Biochemist: The target is a bacterial anti-sigma factor antagonist, with this sequence: MELRTTLNDTEMTIALSGELNTLTSPKLAAEIAAHIERINSLIMDFKECDYVSSAGIRVLLSTFKTLKKKQGNMQLINIGENFKEVLDATGLDAVFGLI

The starting nanobody is: QVQLVESGGGLVQAGGSLRLSCAASGLTSSIKLTAWFRRAPGKEREFVAAITVSDGRTYYADSVKGRFTISRDHAKNTVSLQMNSLRPEDTAVYYCAADDFLPGGGYHSELQYDYWGQGTRVTVSA

Predicted starting complex, target first:
Amino acid sequence: MELRTTLNDTEMTIALSGELNTLTSPKLAAEIAAHIERINSLIMDFKECDYVSSAGIRVLLSTFKTLKKKQGNMQLINIGENFKEVLDATGLDAVFGLI
Amino acid sequence: QVQLVESGGGLVQAGGSLRLSCAASGLTSSIKLTAWFRRAPGKEREFVAAITVSDGRTYYADSVKGRFTISRDHAKNTVSLQMNSLRPEDTAVYYCAADDFLPGGGYHSELQYDYWGQGTRVTVSA
């Protein structure tokens, strides 16, 4: 799995390529942790990542809650059909503000 | 942080009742959502019921509707699960869970909840 990070002031964008699974989720968590104190906005781009496991969802939820506690925000964009089905089935699409 | 401790589990015959209790301690003023989940032997943990702190709205799994009642005692920082008309299929370890966010959905997903108790065992004999 590849991460492509861009920073513009306090806004970070992470583009994922590959699978976000139990083996790759720690890499995403580490990248977010390296920047989380200095940002107030995170955009997660899933254009090239349609597989997200429960481990990946926990990283995204943990990050979302951290940003909300400091009045920041998190957006998920370019969500593929497989990941959208998981979010719909768990009801977490509402949590991430997708519905 | 928040600590959750369940109590009230035990052995009961089919058709009987039990009341589970979940006591919250620590930074409890941040809690906005509490729930009960259960894990039957050999199965994944599943949603049972949830209650919101602010307006007391309740949610139930279809398998327990009409038999189980979730309630919250604000003064005591406790959440209870009254389980009536128990069936052998209700045999499980029951877990209390809590979260400091109030989502529009996701209350039935264990992924939503940051805080978990250790569980209390309920056995329903035929």

Structural biologist: All structures and binding outcomes here are computed, and none has been checked by experiment.

Biochemist: Numbering each chain sequentially, does the nanobody bind better with Asp99→Arg + Gly105→Tyr in its CDR3 loop?

Structural biologist: No, predicted binding is far worse. Asp99 forms a salt bridge with target Lys65, while Gly105 grazes target Gly91, Ala94 and Val95. The variant cannot be placed reliably. Arginine may repel that lysine, but the bulky tyrosine could also be responsible.

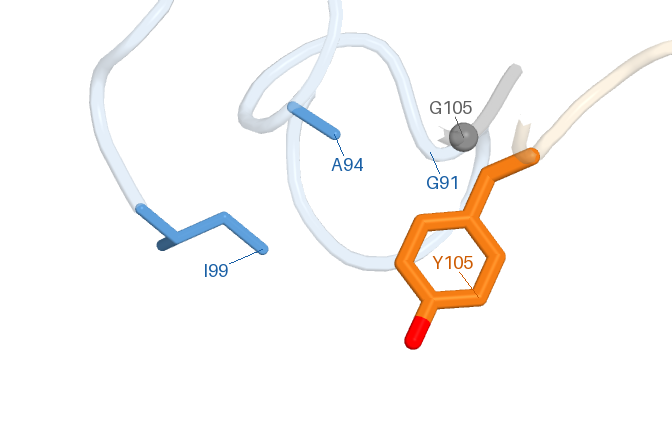
Gly105→Tyr, with the old residue gray, the new one orange, and target Gly91, Ala94 and Ile99 blue. Throughout, dashed lines are the polar contacts of just the one model drawn; the description keeps to bonds found in a majority of the models.

Biochemist: Does the Asp100→Val + Gln112→Thr variant gain or lose affinity?

Structural biologist: Neither; predicted affinity is about the same, so the starting design remains the incumbent. Valine gives up a salt bridge to target Lys69, which suggests that bridge is dispensable. Position 112 hydrogen-bonds to target Lys65 through its own backbone, and threonine preserves that bond.

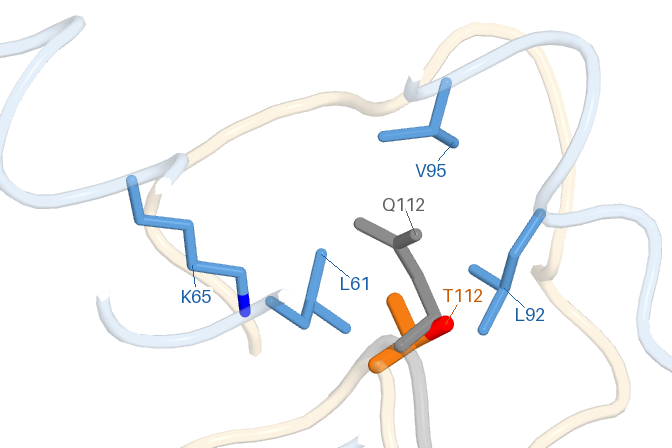
Gln112→Thr with target Leu61, Lys65, Leu92 and Val95.

Biochemist: Would you expect Gln112→Trp to loosen the binder's hold?

Structural biologist: No, it is predicted to tighten it, and this becomes the incumbent. Tryptophan keeps the backbone bond and lies against target Leu61, Phe64, Lys65 and Val95, probably burying a largely hydrophobic patch. Binder Ser109 also gains a hydrogen bond to target Thr90 and contact with target Leu92. These gains apparently outweigh the lost salt bridge to target Lys69 and hydrogen bonds to target Ala89 and Gly91.

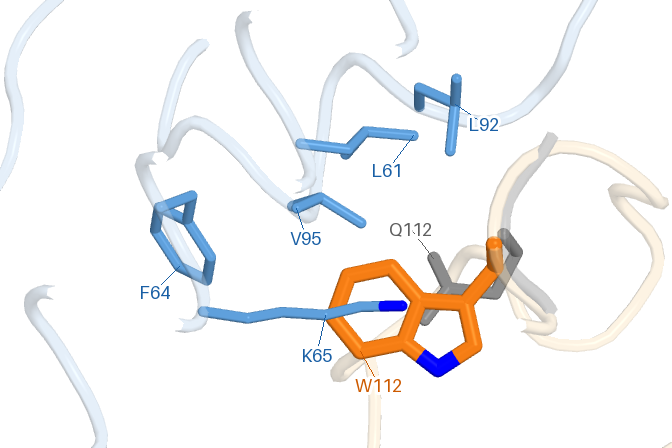
Gln112→Trp with target Leu61, Phe64, Lys65 and Val95.

Biochemist: How does Trp112→Asn affect the thermodynamic favourability of binding?

Structural biologist: It goes down in the prediction. The backbone bond survives, but small, polar asparagine leaves the hydrophobic patch. Binder Phe101 and Pro103 pick up target Phe64 and Val95 respectively, and binder Asp100 regains its salt bridge, seemingly without making up for the ring.

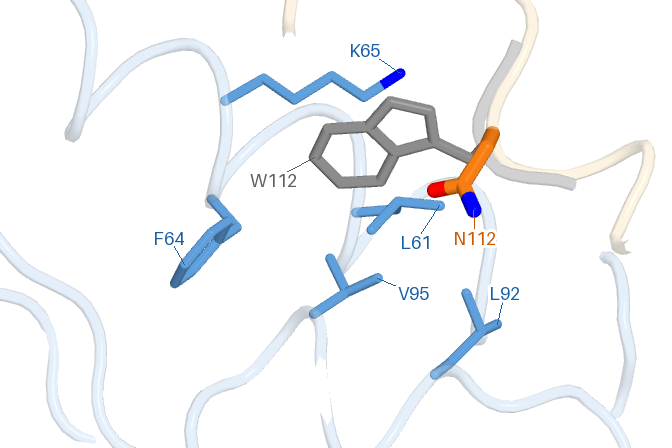
Trp112→Asn with target Leu61, Phe64, Lys65 and Val95.

Biochemist: Is binding better with Asp99→Thr + Phe101→Leu?

Structural biologist: No, it is computed to be far worse, with no dependable placement of the binder. The edits remove the charge paired with target Lys65 and the ring resting along target Lys65, Lys68 and Lys69. Either loss could matter.

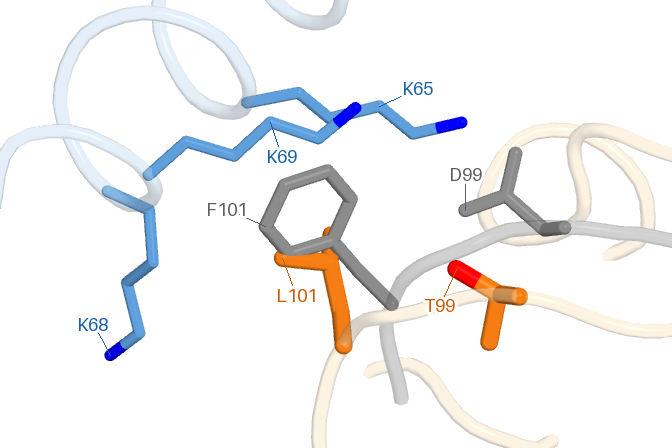
Asp99→Thr + Phe101→Leu with target Lys65, Lys68 and Lys69.

Biochemist: Does Tyr107→Gly + Trp112→Glu gain or lose affinity against the incumbent?

Structural biologist: It loses predicted affinity. Glutamate keeps the backbone bond and touches target Leu92, but tryptophan's broad packing is gone, as is binder Ser109's hydrogen bond. A charge probably suits this patch poorly. Position 107 has no lasting target contact either way, though glycine might make the loop floppier.

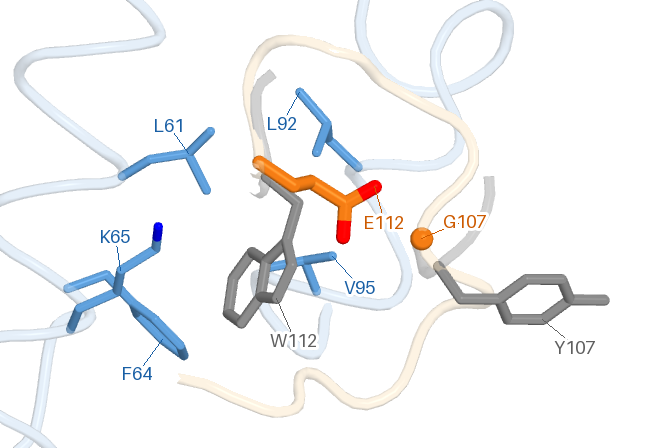
Tyr107→Gly + Trp112→Glu with target Leu61, Phe64, Lys65, Leu92 and Val95.

Biochemist: Would Gly106→Asp + Ser109→Tyr loosen the hold?

Structural biologist: Yes, the modelled hold loosens. Tyrosine leans on target Thr90 instead of hydrogen-bonding to its backbone, and binder positions 109 and 111 both lose target Leu92. Aspartate gives up glycine's faint contact with target Gly91 and Val95. Tyrosine may be too large here, though its effect is not isolated.

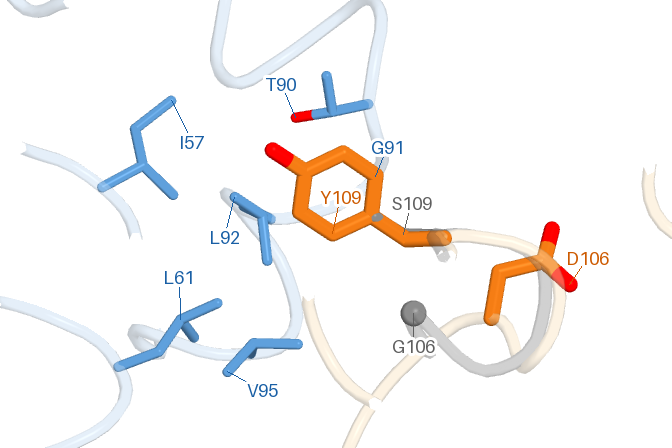
Gly106→Asp + Ser109→Tyr with target Thr90, Gly91, Leu92 and Val95.

Biochemist: What does Ser109→Asn alone do to the favourability of binding?

Structural biologist: The computed favourability falls. Asparagine retains serine's bond to target Thr90 and contact with target Leu92, but binder Leu111 loses touch with that leucine. I infer that even a modestly larger side chain disturbs the neighbouring packing.

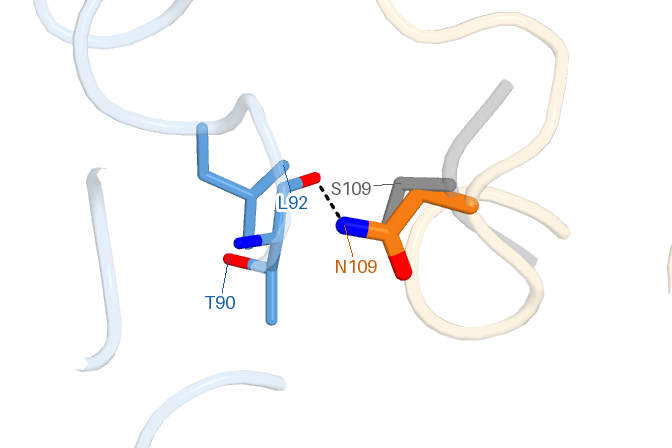
Ser109→Asn with target Thr90 and Leu92.

Biochemist: Does the nanobody bind better with Gly105→Glu + Gly106→Ser?

Structural biologist: Yes, predicted binding improves, and both edits join the incumbent. The glycines only skim the surface around target Gly91. Ser106 now hydrogen-bonds to that residue's backbone, while Glu105 makes no persistent contact. The new bond is a plausible cause, but replacing either glycine could also steady the loop, so neither edit gets sole credit.

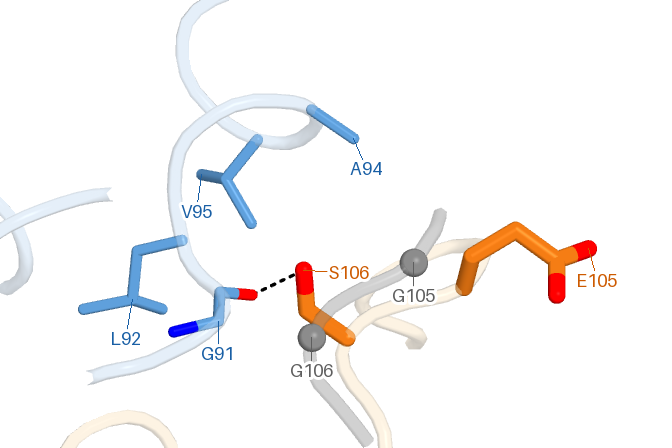
Gly105→Glu + Gly106→Ser with target Gly91, Ala94 and Val95.

Biochemist: Is affinity gained or lost with Ser106→Gly + Trp112→Asn?

Structural biologist: A great deal is predicted to be lost, and no trustworthy complex emerges. This removes both the hydroxyl that bonds to target Gly91 and the ring covering the hydrophobic patch. Asparagine at 112 is already unfavourable alone, and losing serine may compound that.

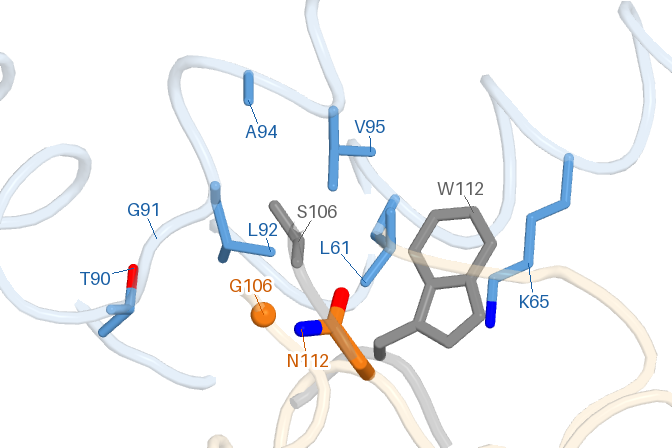
Ser106→Gly + Trp112→Asn with target Leu61, Lys65, Gly91 and Val95.

Biochemist: Would you expect Leu111→His to weaken the grip?

Structural biologist: Yes, it is expected to weaken. Leucine nestles among target Ser54, Ile57, Arg58, Thr90 and Leu92, of which histidine keeps only Thr90. Binder Ser109 also shifts from target Leu92 to Gly91. The more polar ring probably suits this partly hydrophobic site less well.

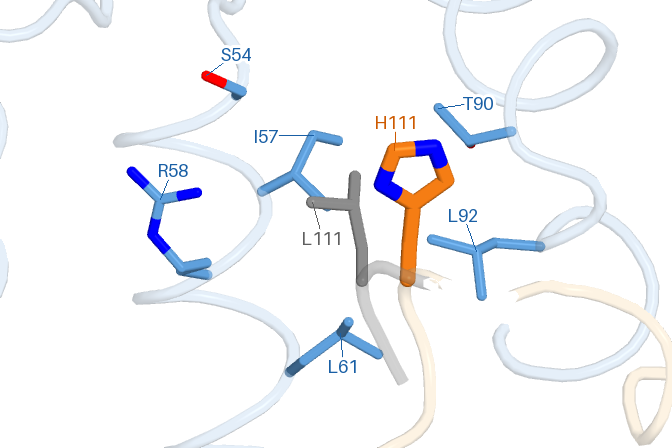
Leu111→His with target Ser54, Ile57, Arg58, Thr90 and Leu92.

Biochemist: How is favourability affected by Thr34→Met + Ser109→Asn?

Structural biologist: It drops sharply in the prediction. Asn109 still bonds to target Thr90 but loses target Leu92. Binder Leu111 loses both those residues, and binder Trp112 loses target Phe64. That fits asparagine disturbing its neighbours again. Position 34, in CDR1, has no stable target contact before or after, so any contribution from methionine is presumably indirect.

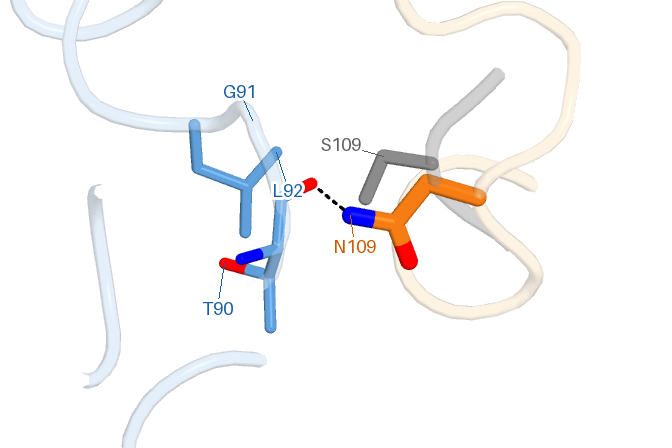
Ser109→Asn with target Thr90, Gly91 and Leu92.

Biochemist: Does Leu111→Glu give better binding?

Structural biologist: No, modelled binding is far worse. Glutamate still meets target Ile57 and Thr90 but loses Ser54, Arg58 and Leu92, and forms no salt bridge with that arginine. Partly burying an unpaired charge is probably costly.

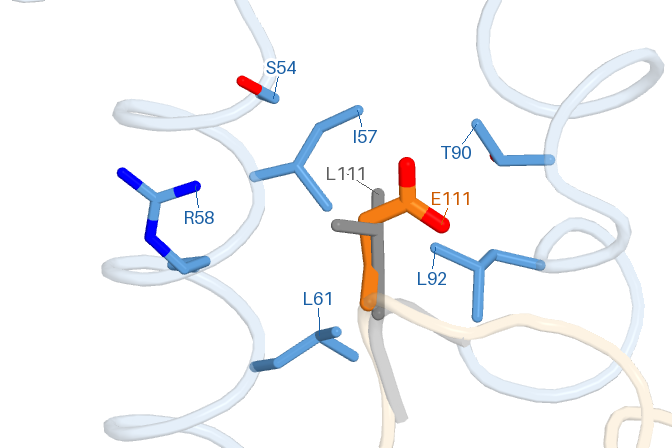
Leu111→Glu with target Ser54, Ile57, Arg58, Thr90 and Leu92.

Biochemist: Does the Leu111→Phe variant gain or lose affinity?

Structural biologist: Neither; computed affinity is roughly conserved, and the incumbent keeps leucine. Phenylalanine retains only target Thr90, with the same contact changes as histidine, so contacts don't explain their different outcomes. Hydrophobicity may matter more here than exact fit.

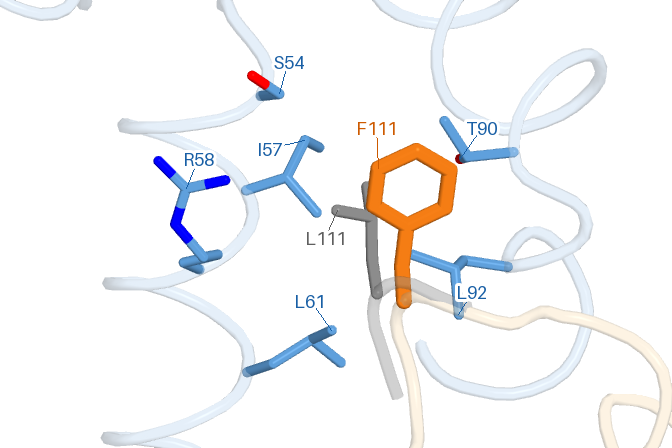
Leu111→Phe with target Ser54, Ile57, Arg58, Thr90 and Leu92.

Biochemist: Would His108→Ser + Leu111→Asn loosen the hold?

Structural biologist: Yes, the predicted hold loosens greatly, leaving the binder's position uncertain. His108 only brushes target Gly91, whereas Leu111 fills the site beside target Ile57. I suspect the polar asparagine, given the other edits at 111, but this pair cannot establish that.

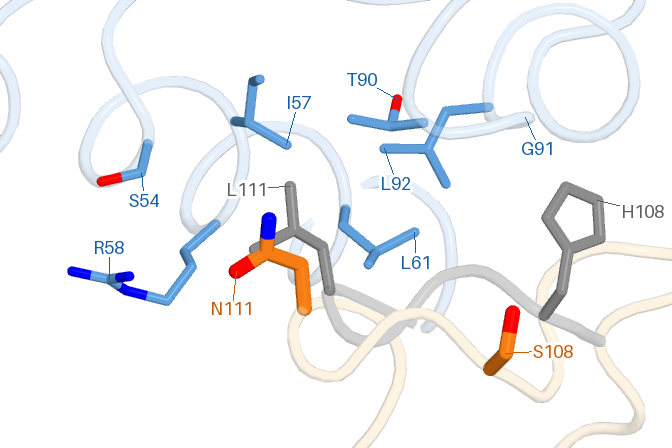
His108→Ser + Leu111→Asn with target Ile57, Thr90, Gly91 and Leu92.

Biochemist: What happens to favourability with Asp99→Asn + Ser106→Asn?

Structural biologist: It is computed to fall steeply, with no reliable bound arrangement to inspect. Asn99 resembles aspartate in shape but lacks the charge for a salt bridge to target Lys65. Asn106 may also fit less well than serine against target Gly91.

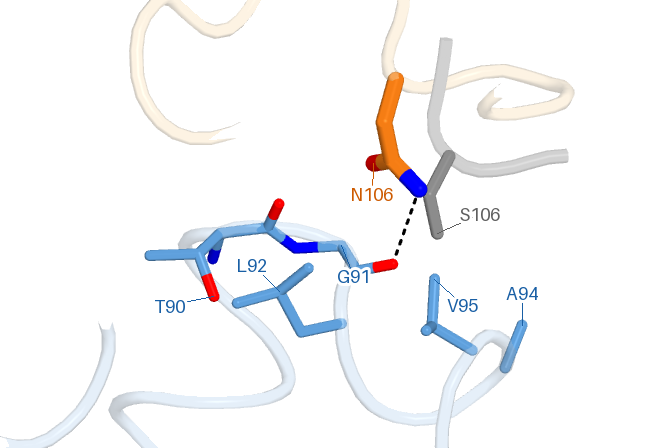
Ser106→Asn with target Thr90, Gly91, Ala94 and Val95.

Biochemist: Is the target bound better with Ser109→Phe + Leu111→Gln?

Structural biologist: No, far worse by prediction. Phenylalanine reaches target Ile57, Leu61, Thr90 and Leu92 but forfeits serine's hydrogen bond, while glutamine keeps only target Ser54. Binder Trp112 loses target Phe64, although binder Ser106 gains a bond to target Thr90's backbone. The new ring may crowd its neighbours, and apparently cannot offset the losses.

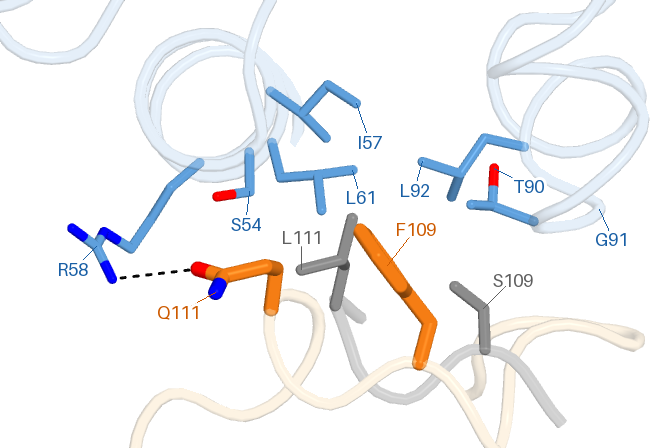
Ser109→Phe + Leu111→Gln with target Ser54, Ile57, Leu61, Thr90 and Leu92.

Biochemist: Does Phe101→Asp + Leu102→Phe gain or lose affinity against the incumbent?

Structural biologist: It gains predicted affinity, and both edits are kept. Phe101 lies along target Lys65, Lys68 and Lys69; aspartate stays against Lys68 and adds a salt bridge to it. Phe102 lightly touches that same lysine, where leucine has no regular contact. Matching this positive surface with an acid is a likely explanation, though the edits are not tested separately.

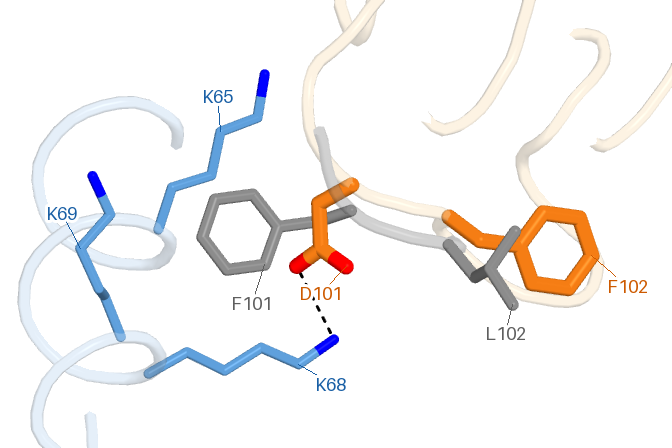
Phe101→Asp + Leu102→Phe with target Lys65, Lys68 and Lys69.

Biochemist: Which design is best overall?

Structural biologist: The one carrying Phe101→Asp + Leu102→Phe + Gly105→Glu + Gly106→Ser + Gln112→Trp. It is predicted to bind far better than the start, with a confidently modelled interface. Its sequence is: QVQLVESGGGLVQAGGSLRLSCAASGLTSSIKLTAWFRRAPGKEREFVAAITVSDGRTYYADSVKGRFTISRDHAKNTVSLQMNSLRPEDTAVYYCAADDDFPGESYHSELWYDYWGQGTRVTVSA

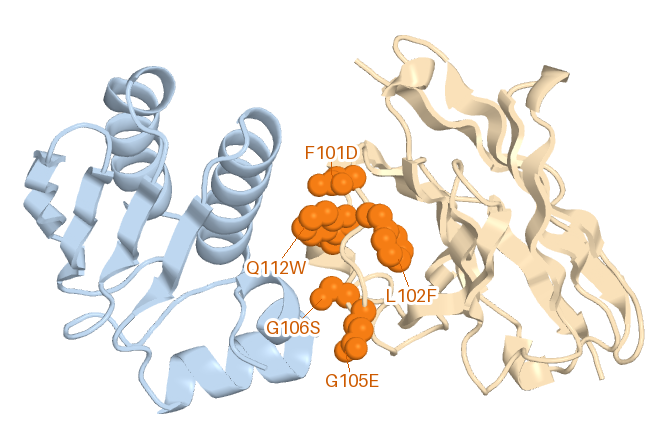
The final complex, with the target pale blue, the binder pale orange and side chains that differ from the start as orange spheres.

Biochemist: So what does this target want from a binder?

Structural biologist: The predictions favour a CDR3 with a hydrophobic centre. Binder Trp112 covers target Leu61, Phe64 and Val95, while Leu111 sits against target Ile57 and Leu92, with phenylalanine a tolerated substitute at 111.

On one side, they favour acids facing the target's lysines: binder Asp99 and Asp114 pair with Lys65, and Asp101 with Lys68. Every variant replacing Asp99 fares far worse, though each carries another edit, and Asp114 is never varied. On the other side, they favour small hydrogen-bonding side chains, with binder Ser106 and Ser109 reaching the target backbone at Gly91 and Thr90.

They argue against polar or charged replacements for Leu111 and Trp112, against enlarging Ser109, and against removing the negative charge at binder position 99.